User: How does this 70-residue minibinder sit on its target, a NUDIX domain-containing protein from Acinetobacter?

Starting design: MDENKTQEEKIEEQARILVENPELMEILYDVAEELKKIAEKDPKLGLEAYQAIRELLKKARELEEERKQQ

Target: MSKLKISTPIVGVGVMVIDCENRVLLGHRIKTGETPTWCFAGGKIEAHESLAVSASRELFEETNLKIDHSQLKPFVVMLNHESPRVNITTGLFVQFTSDDIKQHLKVTEPHIFESWKWFSLDELPVNLFAETEVMLQFWKKQKINPNFSVYPITL

Computed backbone of the complex, before any changes:
Amino acid sequence: MSKLKISTPIVGVGVMVIDCENRVLLGHRIKTGETPTWCFAGGKIEAHESLAVSASRELFEETNLKIDHSQLKPFVVMLNHESPRVNITTGLFVQFTSDDIKQHLKVTEPHIFESWKWFSLDELPVNLFAETEVMLQFWKKQKINPNFSVYPITL
Amino acid sequence: MDENKTQEEKIEEQARILVENPELMEILYDVAEELKKIAEKDPKLGLEAYQAIRELLKKARELEEERKQQ
């Protein structure tokens, strides 16, 4: 029978990037030891780093998109109660006013993300990372996965 | 199946884990302070999120104090 191993607690950010056609940016996460999923850019918050600075840093590190932290707006806090560890994610978003930045998009960490793709909100991939799925459920005003507590930051 | 846990019970479970991770508590204090600043500028924004994180940290501190008495 499998051993239950307690994972390192996470307090992090997830970044919903929305283009001029109202598509969202998702990465195909293929990290060794995990079932592949599609997820937003994001990661752990570093000490003394603001939410927006964390989001800007992670987005650049993972996608090469350089978005000033002042453009990144927190909209939701999620607590994942299904996790055997503390797992708290703040979702932030940015809406592009121009698609010029898209030319800079690239895979920077190919051992974790094999690709980055833009998806219509009406044609999302099936195998979404849990926090990504909840951020989208919240954004779309859909029923939230009951294993999460969700706290709005925006209207 | 067992979806009947109260919000309070869910927070307490996370607080128990949080006590074991003081570095994470420090990050959550920073997050809570940022959310508080958002709520101070516009009380319609971020207040629920601030209160949720603050309650989690309060519960973790209470559990830390209980462990000191043992």

Reply: Every structure and binding outcome here comes from computation, not experiment. The binder's first helix lies against target Leu79, His81, Arg85 and Val86. Along its second helix, Leu24, Ile27 and Leu28 cover a nonpolar target patch made of Pro9, Val11, Ile45, Val86 and Ile88, while Asp30 and Glu34 hydrogen-bond to the target backbone at His48 and Leu51. In the following loop, binder Gly46 makes a backbone-to-backbone hydrogen bond with target Ile153. The third helix rests on target Val77, Ile88 and Tyr151.

Each step mutates the binder and is compared with the template, the best design so far.

User: What does E34D do?

Reply: Binder Glu34 lies against target Ser50 and Leu51 and hydrogen-bonds to the Leu51 backbone. Shortening it is predicted to be neutral, so the template stays. The binder shifts, however: Asp34 touches and hydrogen-bonds to target Tyr151, while binder Leu24, Val31 and Ile53 lose target Val11, Leu51 and Ile88, respectively. Even a conservative mutation can rearrange a modelled interface.

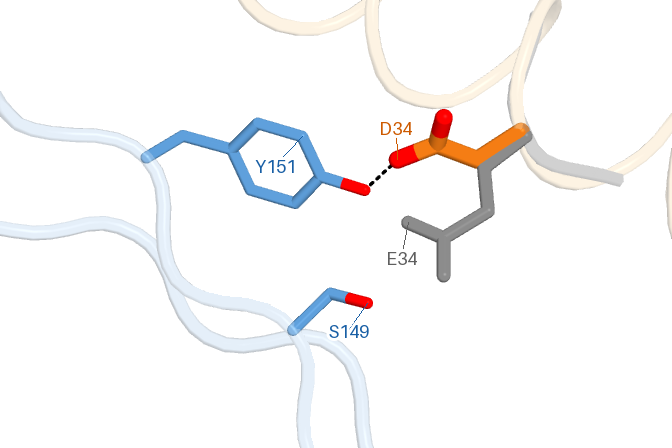
E34D near target Ser149 and Tyr151, with the old binder laid onto the new pose, the old side chain gray, the new one orange and target residues blue. Here and below, any dashes link polar atoms that lie close in one sampled model; the text follows the consensus of the predictions, so the two can differ.

User: What about A49V?

Reply: Ala49, in the binder's third helix, rests on target Val77. Valine brings a predicted loss and is dropped. The variant cannot be placed reliably, so its contacts are unknown, but a branched side chain may need more room than this spot offers.

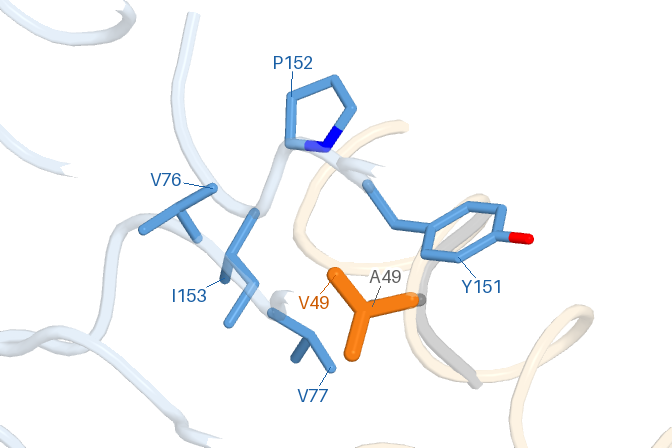
A49V laid onto the earlier design's pose, with target Val76, Val77, Tyr151, Pro152 and Ile153.

User: How does L24S fare?

Reply: Binder Leu24 touches target Pro9, Val11 and Val86. With serine the modelled interaction gets stronger, and this becomes the template. Ser24 keeps only Pro9. Elsewhere, binder Gln14, Ile17 and Leu35 gain target Val86, Pro9 and Val77, respectively, while binder Lys10 and Gln14 lose hydrogen bonds to the target backbone. The smaller residue may let its neighbours settle more favorably.

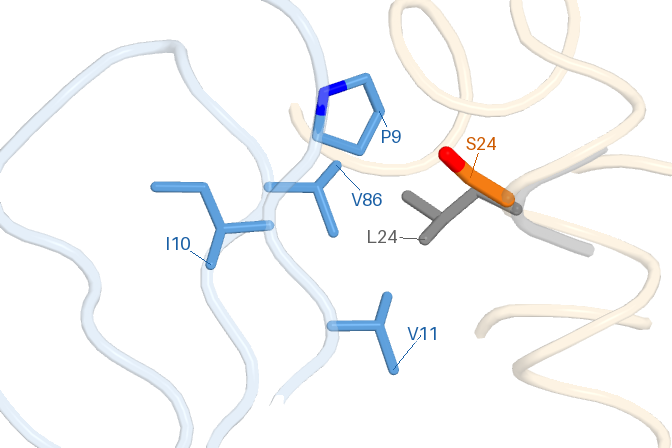
L24S with target Pro9, Ile10, Val11 and Val86.

User: And E34F?

Reply: Binder Glu34 still meets target Ser50 and Leu51, with its hydrogen bond intact. Phenylalanine is predicted to destabilize the complex greatly and is not kept. No dependable binding arrangement emerges. Target Leu51 lies at the start of a helix, where exposed backbone NH groups suit a carboxylate, and the ring probably leaves that need unmet.

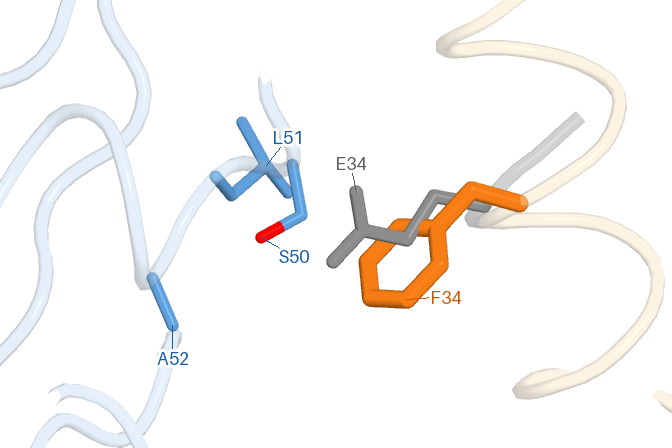
E34F laid onto the earlier design's pose, with target Ser50, Leu51 and Ala52.

User: What happens with L28F?

Reply: Binder Leu28 sits against target Val11 and Ile88. The mutation is predicted to be harmful, so leucine stays. The variant's placement is uncertain. Phenylalanine is also hydrophobic, but its rigid ring may fit poorly against these two branched side chains.

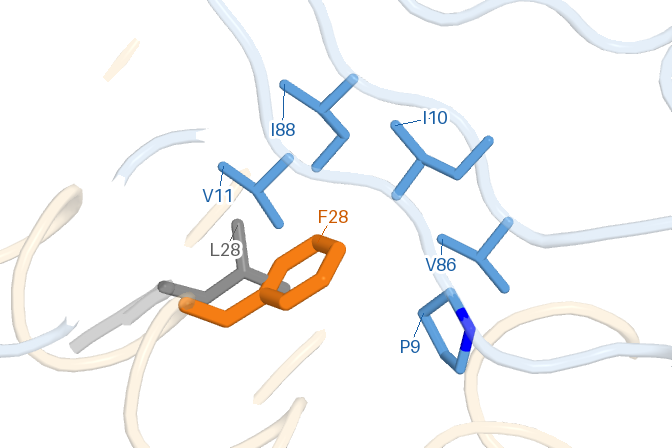
L28F with target Pro9, Ile10, Val11, Val86 and Ile88.

User: What does E34Y give?

Reply: This replaces the binder glutamate that touches target Ser50 and bonds to the Leu51 backbone. The result is a large predicted loss, and the template is unchanged. There is no trustworthy pose to inspect, but a hydroxyl on a bulky ring seems a poor substitute for the carboxylate.

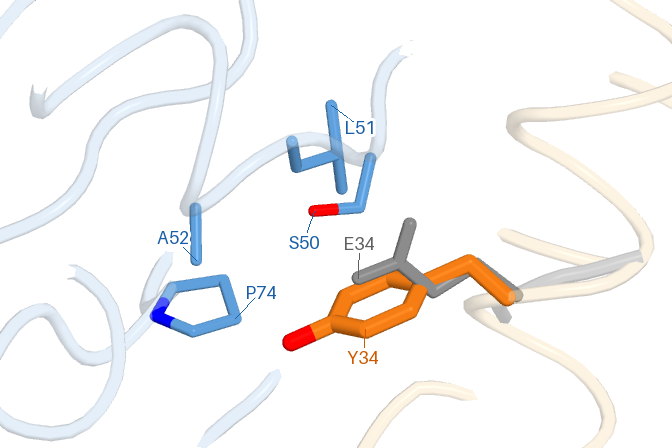
E34Y with target Ser50, Leu51, Ala52 and Pro74.

User: And L28W?

Reply: Binder Leu28, against target Val11 and Ile88, now becomes tryptophan. The modelled interaction gets much weaker, and the mutation is discarded. Again the binder has no reliable placement. The penalty grows from phenylalanine to tryptophan, which suggests limited space.

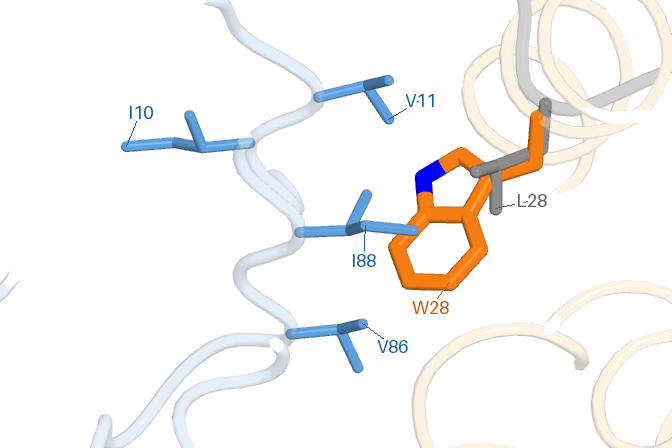
L28W with target Ile10, Val11, Val86 and Ile88.

User: How about I38F?

Reply: Ile38, in the binder's second helix, touches target Ile153. Phenylalanine is predicted to be harmless, but is not adopted. It keeps Ile153 and also reaches target Pro74. There appears to be room for a ring here, though the added contact brings no clear advantage.

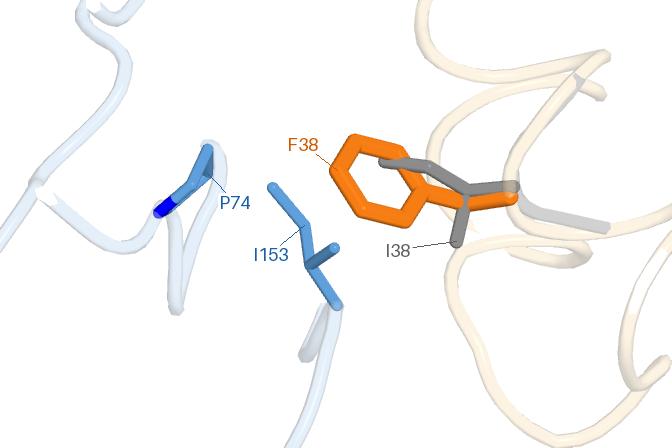
I38F with target Pro74 and Ile153.

User: What does A49V do now that the template has Ser24?

Reply: Binder Ala49 still rests on target Val77. This time valine is predicted to be strongly deleterious, and alanine stays. The variant again lacks a credible pose. Losses in both backgrounds suggest that the helix comes too close to the target for valine's extra methyl groups.

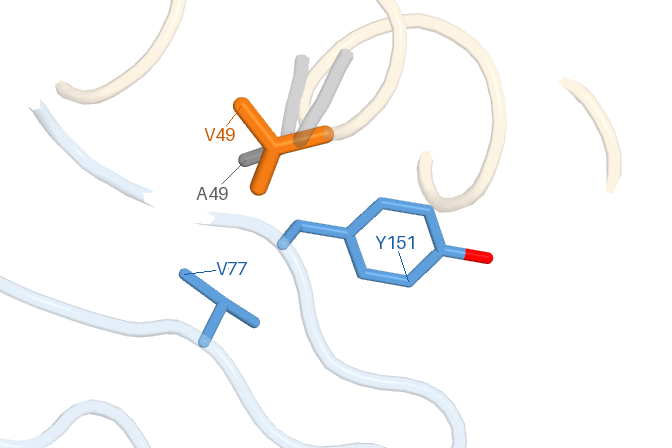
A49V with target Val77 and Tyr151.

User: What comes of N21F?

Reply: Asn21, in the loop between the binder's first two helices, touches target Pro9. Phenylalanine gives a large predicted gain and joins Ser24 in the template. The ring lies along target Ile6, Ser7, Thr8 and Pro9, while binder Ile17 loses target Pro9 and Arg85. Covering more of this target loop, especially nonpolar Ile6 and Pro9, probably outweighs those losses.

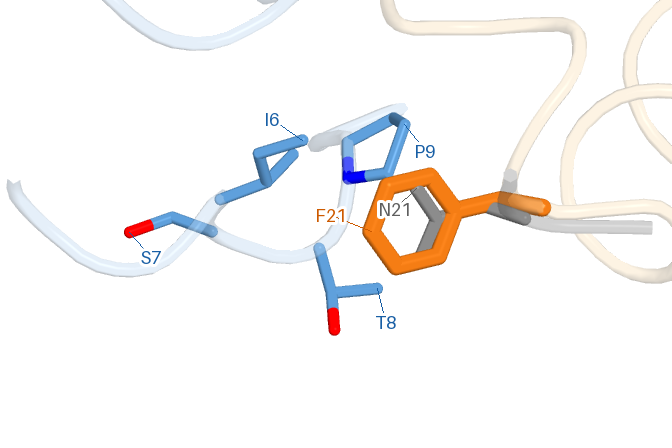
N21F with target Ile6, Ser7, Thr8 and Pro9.

User: What about restoring leucine with S24L?

Reply: Binder Ser24 touches only target Pro9. The reversal is predicted to be very harmful, so serine remains. Leu24 also reaches only Pro9, without recovering its original partners Val11 and Val86, and binder Ile27 loses target Val11. As the earlier step at this position suggests, leucine's bulk may interfere with nearby packing.

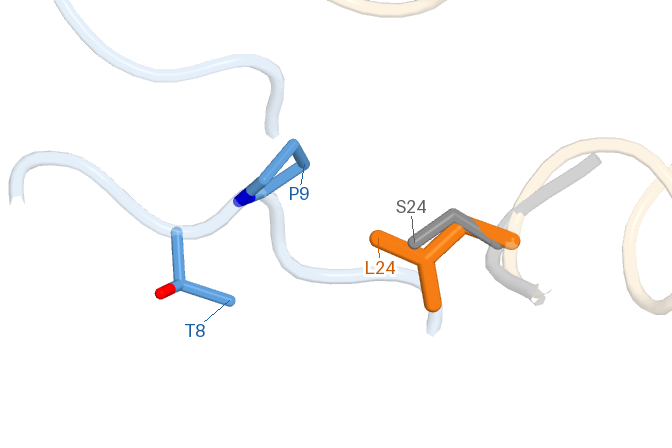
S24L with target Thr8 and Pro9.

User: How does L45Q turn out?

Reply: In the current template, binder loop residue Leu45 lies against target Thr154. Glutamine is predicted to be beneficial and is carried forward with Phe21 and Ser24. It touches the same threonine, so the contacts do not explain the gain. A polar side chain may simply suit a partly exposed position.

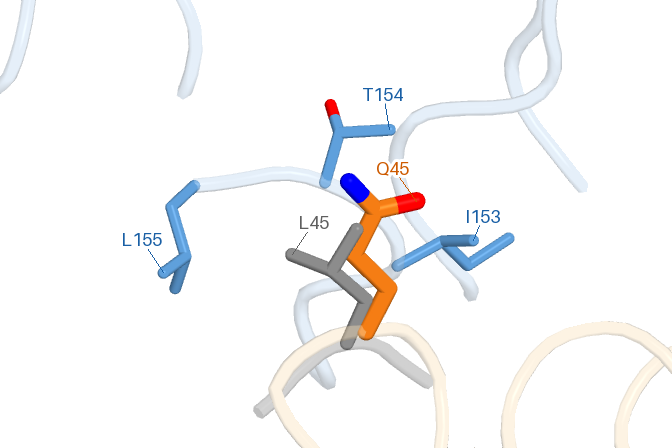
L45Q with target Ile153, Thr154 and Leu155.

User: And K10L?

Reply: Lys10, in the binder's first helix, leans on target His81. The modelled interaction is about as strong with leucine, and the template stays. Leu10 touches the same histidine, suggesting that this contact does not require a positive charge.

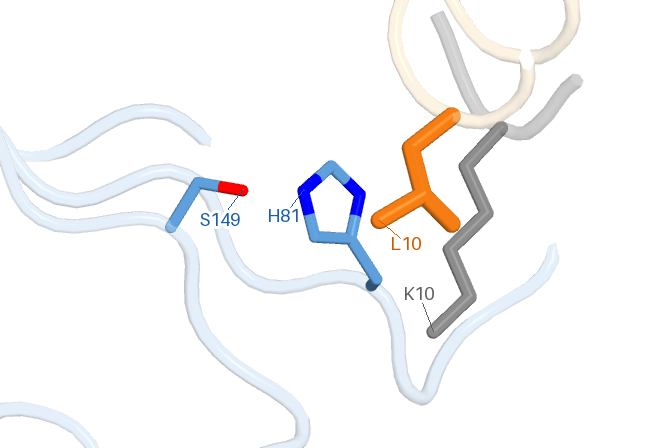
K10L with target His81 and Ser149.

User: What does E34F do on this template?

Reply: Binder Glu34 retains its contacts with target Ser50 and Leu51, including the bond to the backbone. Phenylalanine again brings a large predicted loss and is rejected. Here the pose can be read: the ring touches both residues, but the hydrogen bond is gone. That supports the inference that packing alone cannot replace the polar interaction.

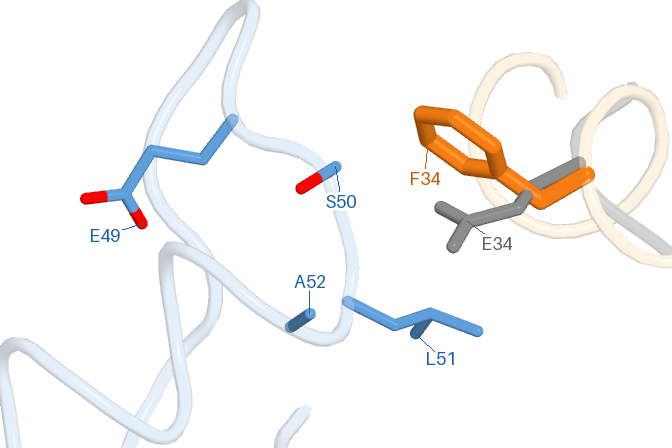
E34F with target Glu49, Ser50, Leu51 and Ala52.

User: What about D2N?

Reply: Asp2, near the binder's amino terminus, has no consistent partner on the target. Asparagine is predicted to be neutral and is not kept. It finds no partner either, so the charge is probably too remote to matter.

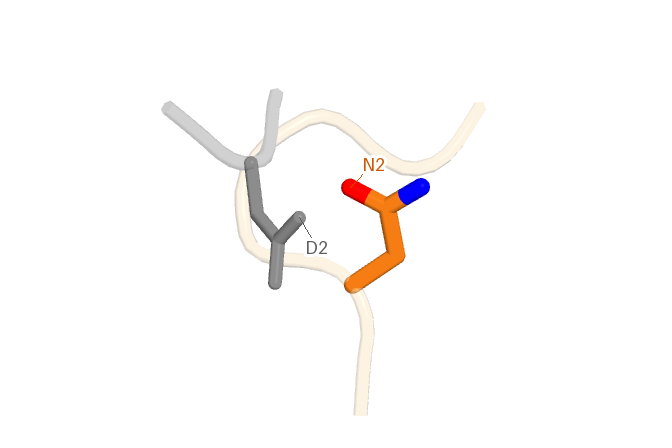
D2N with the old binder laid onto the new pose and no target residue close enough to draw.

User: How does I17V compare?

Reply: Binder Ile17 now touches target Ile6 and Val86. Valine produces no clear predicted gain or loss, so isoleucine stays. Val17 keeps both partners and adds target Leu4, while binder Glu20 picks up target Ile6. The target's amino-terminal stretch may adjust around either side chain.

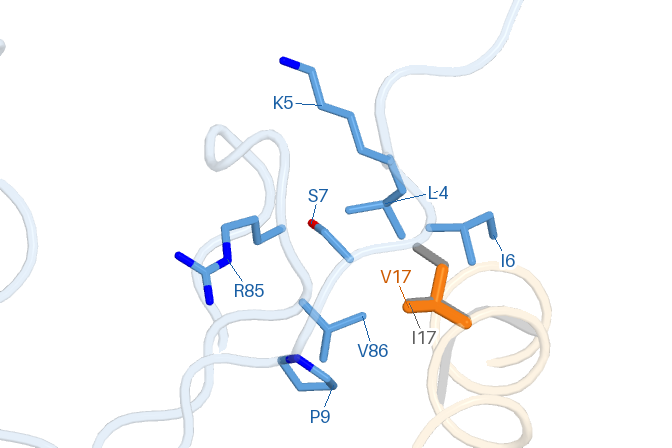
I17V with nearby target residues including Leu4, Ile6, Pro9 and Val86.

User: And E26M?

Reply: Glu26, in the binder's second helix, only grazes target His48. Methionine is predicted to be harmless, and the template is unchanged. Met26 makes no lasting contact, so its nonpolar side chain presumably has little target surface to cover.

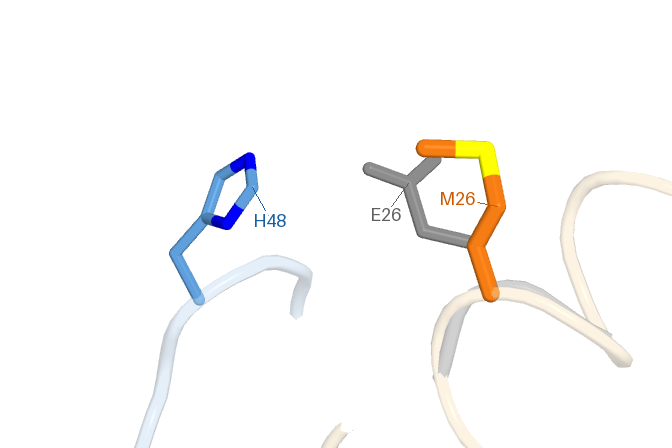
E26M with target His48.

User: What does K44M do?

Reply: Binder loop residue Lys44 just brushes target Leu155. The mutation is predicted to be neutral and is not adopted. Met44 does not settle against the target, which suggests that a nearby leucine is not enough to create a hydrophobic contact.

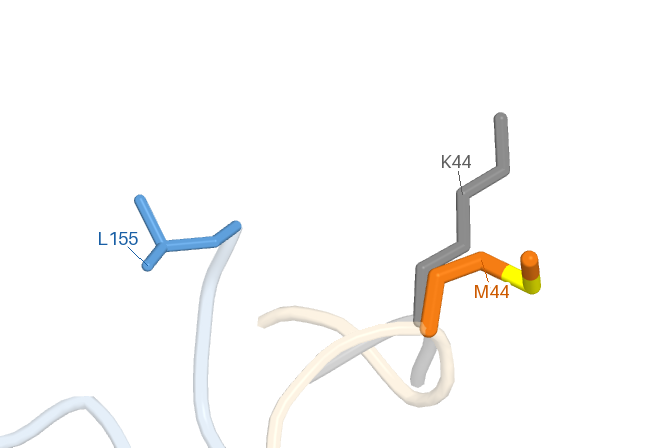
K44M with target Leu155.

User: Which design is best overall?

Reply: The template carrying N21F, L24S and L45Q, which shows a large predicted gain over the start and has a confidently modelled interface.

Final design: MDENKTQEEKIEEQARILVEFPESMEILYDVAEELKKIAEKDPKQGLEAYQAIRELLKKARELEEERKQQ

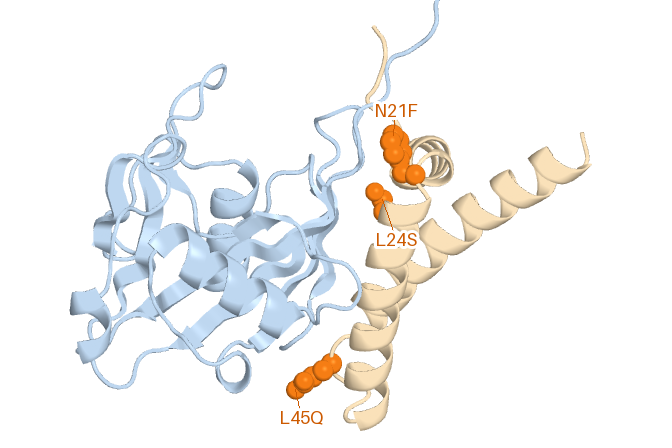
The whole final complex, with the target pale blue, the binder pale orange and the side chains that differ from the start as orange spheres.

User: What does this target want from a binder?

Reply: The predictions favor a closely fitted nonpolar surface supported by hydrogen bonds to the target backbone. On the binder, that means an aromatic Phe21 along the target loop from Ile6 to Pro9, a small Ser24 beside Pro9, Leu28 against target Val11 and Ile88, and a compact Ala49 over target Val77. Binder position 34 appears to need a carboxylate: glutamate bonds to the target Leu51 backbone, while aspartate is tolerated in the starting design with a shifted pose. Glutamine is preferred to leucine at binder position 45, beside target Thr154.

Binder Asp30 and Gly46 supply further hydrogen bonds, and Ile27, Leu35, Ala52 and Ile53 add packing, although no step tests them. The mutations tried at binder positions 2, 10, 17, 26, 38 and 44 make little predicted difference. What the predictions disfavor in the binder is leucine at 24, valine at 49, and aromatic rings at 28 or 34.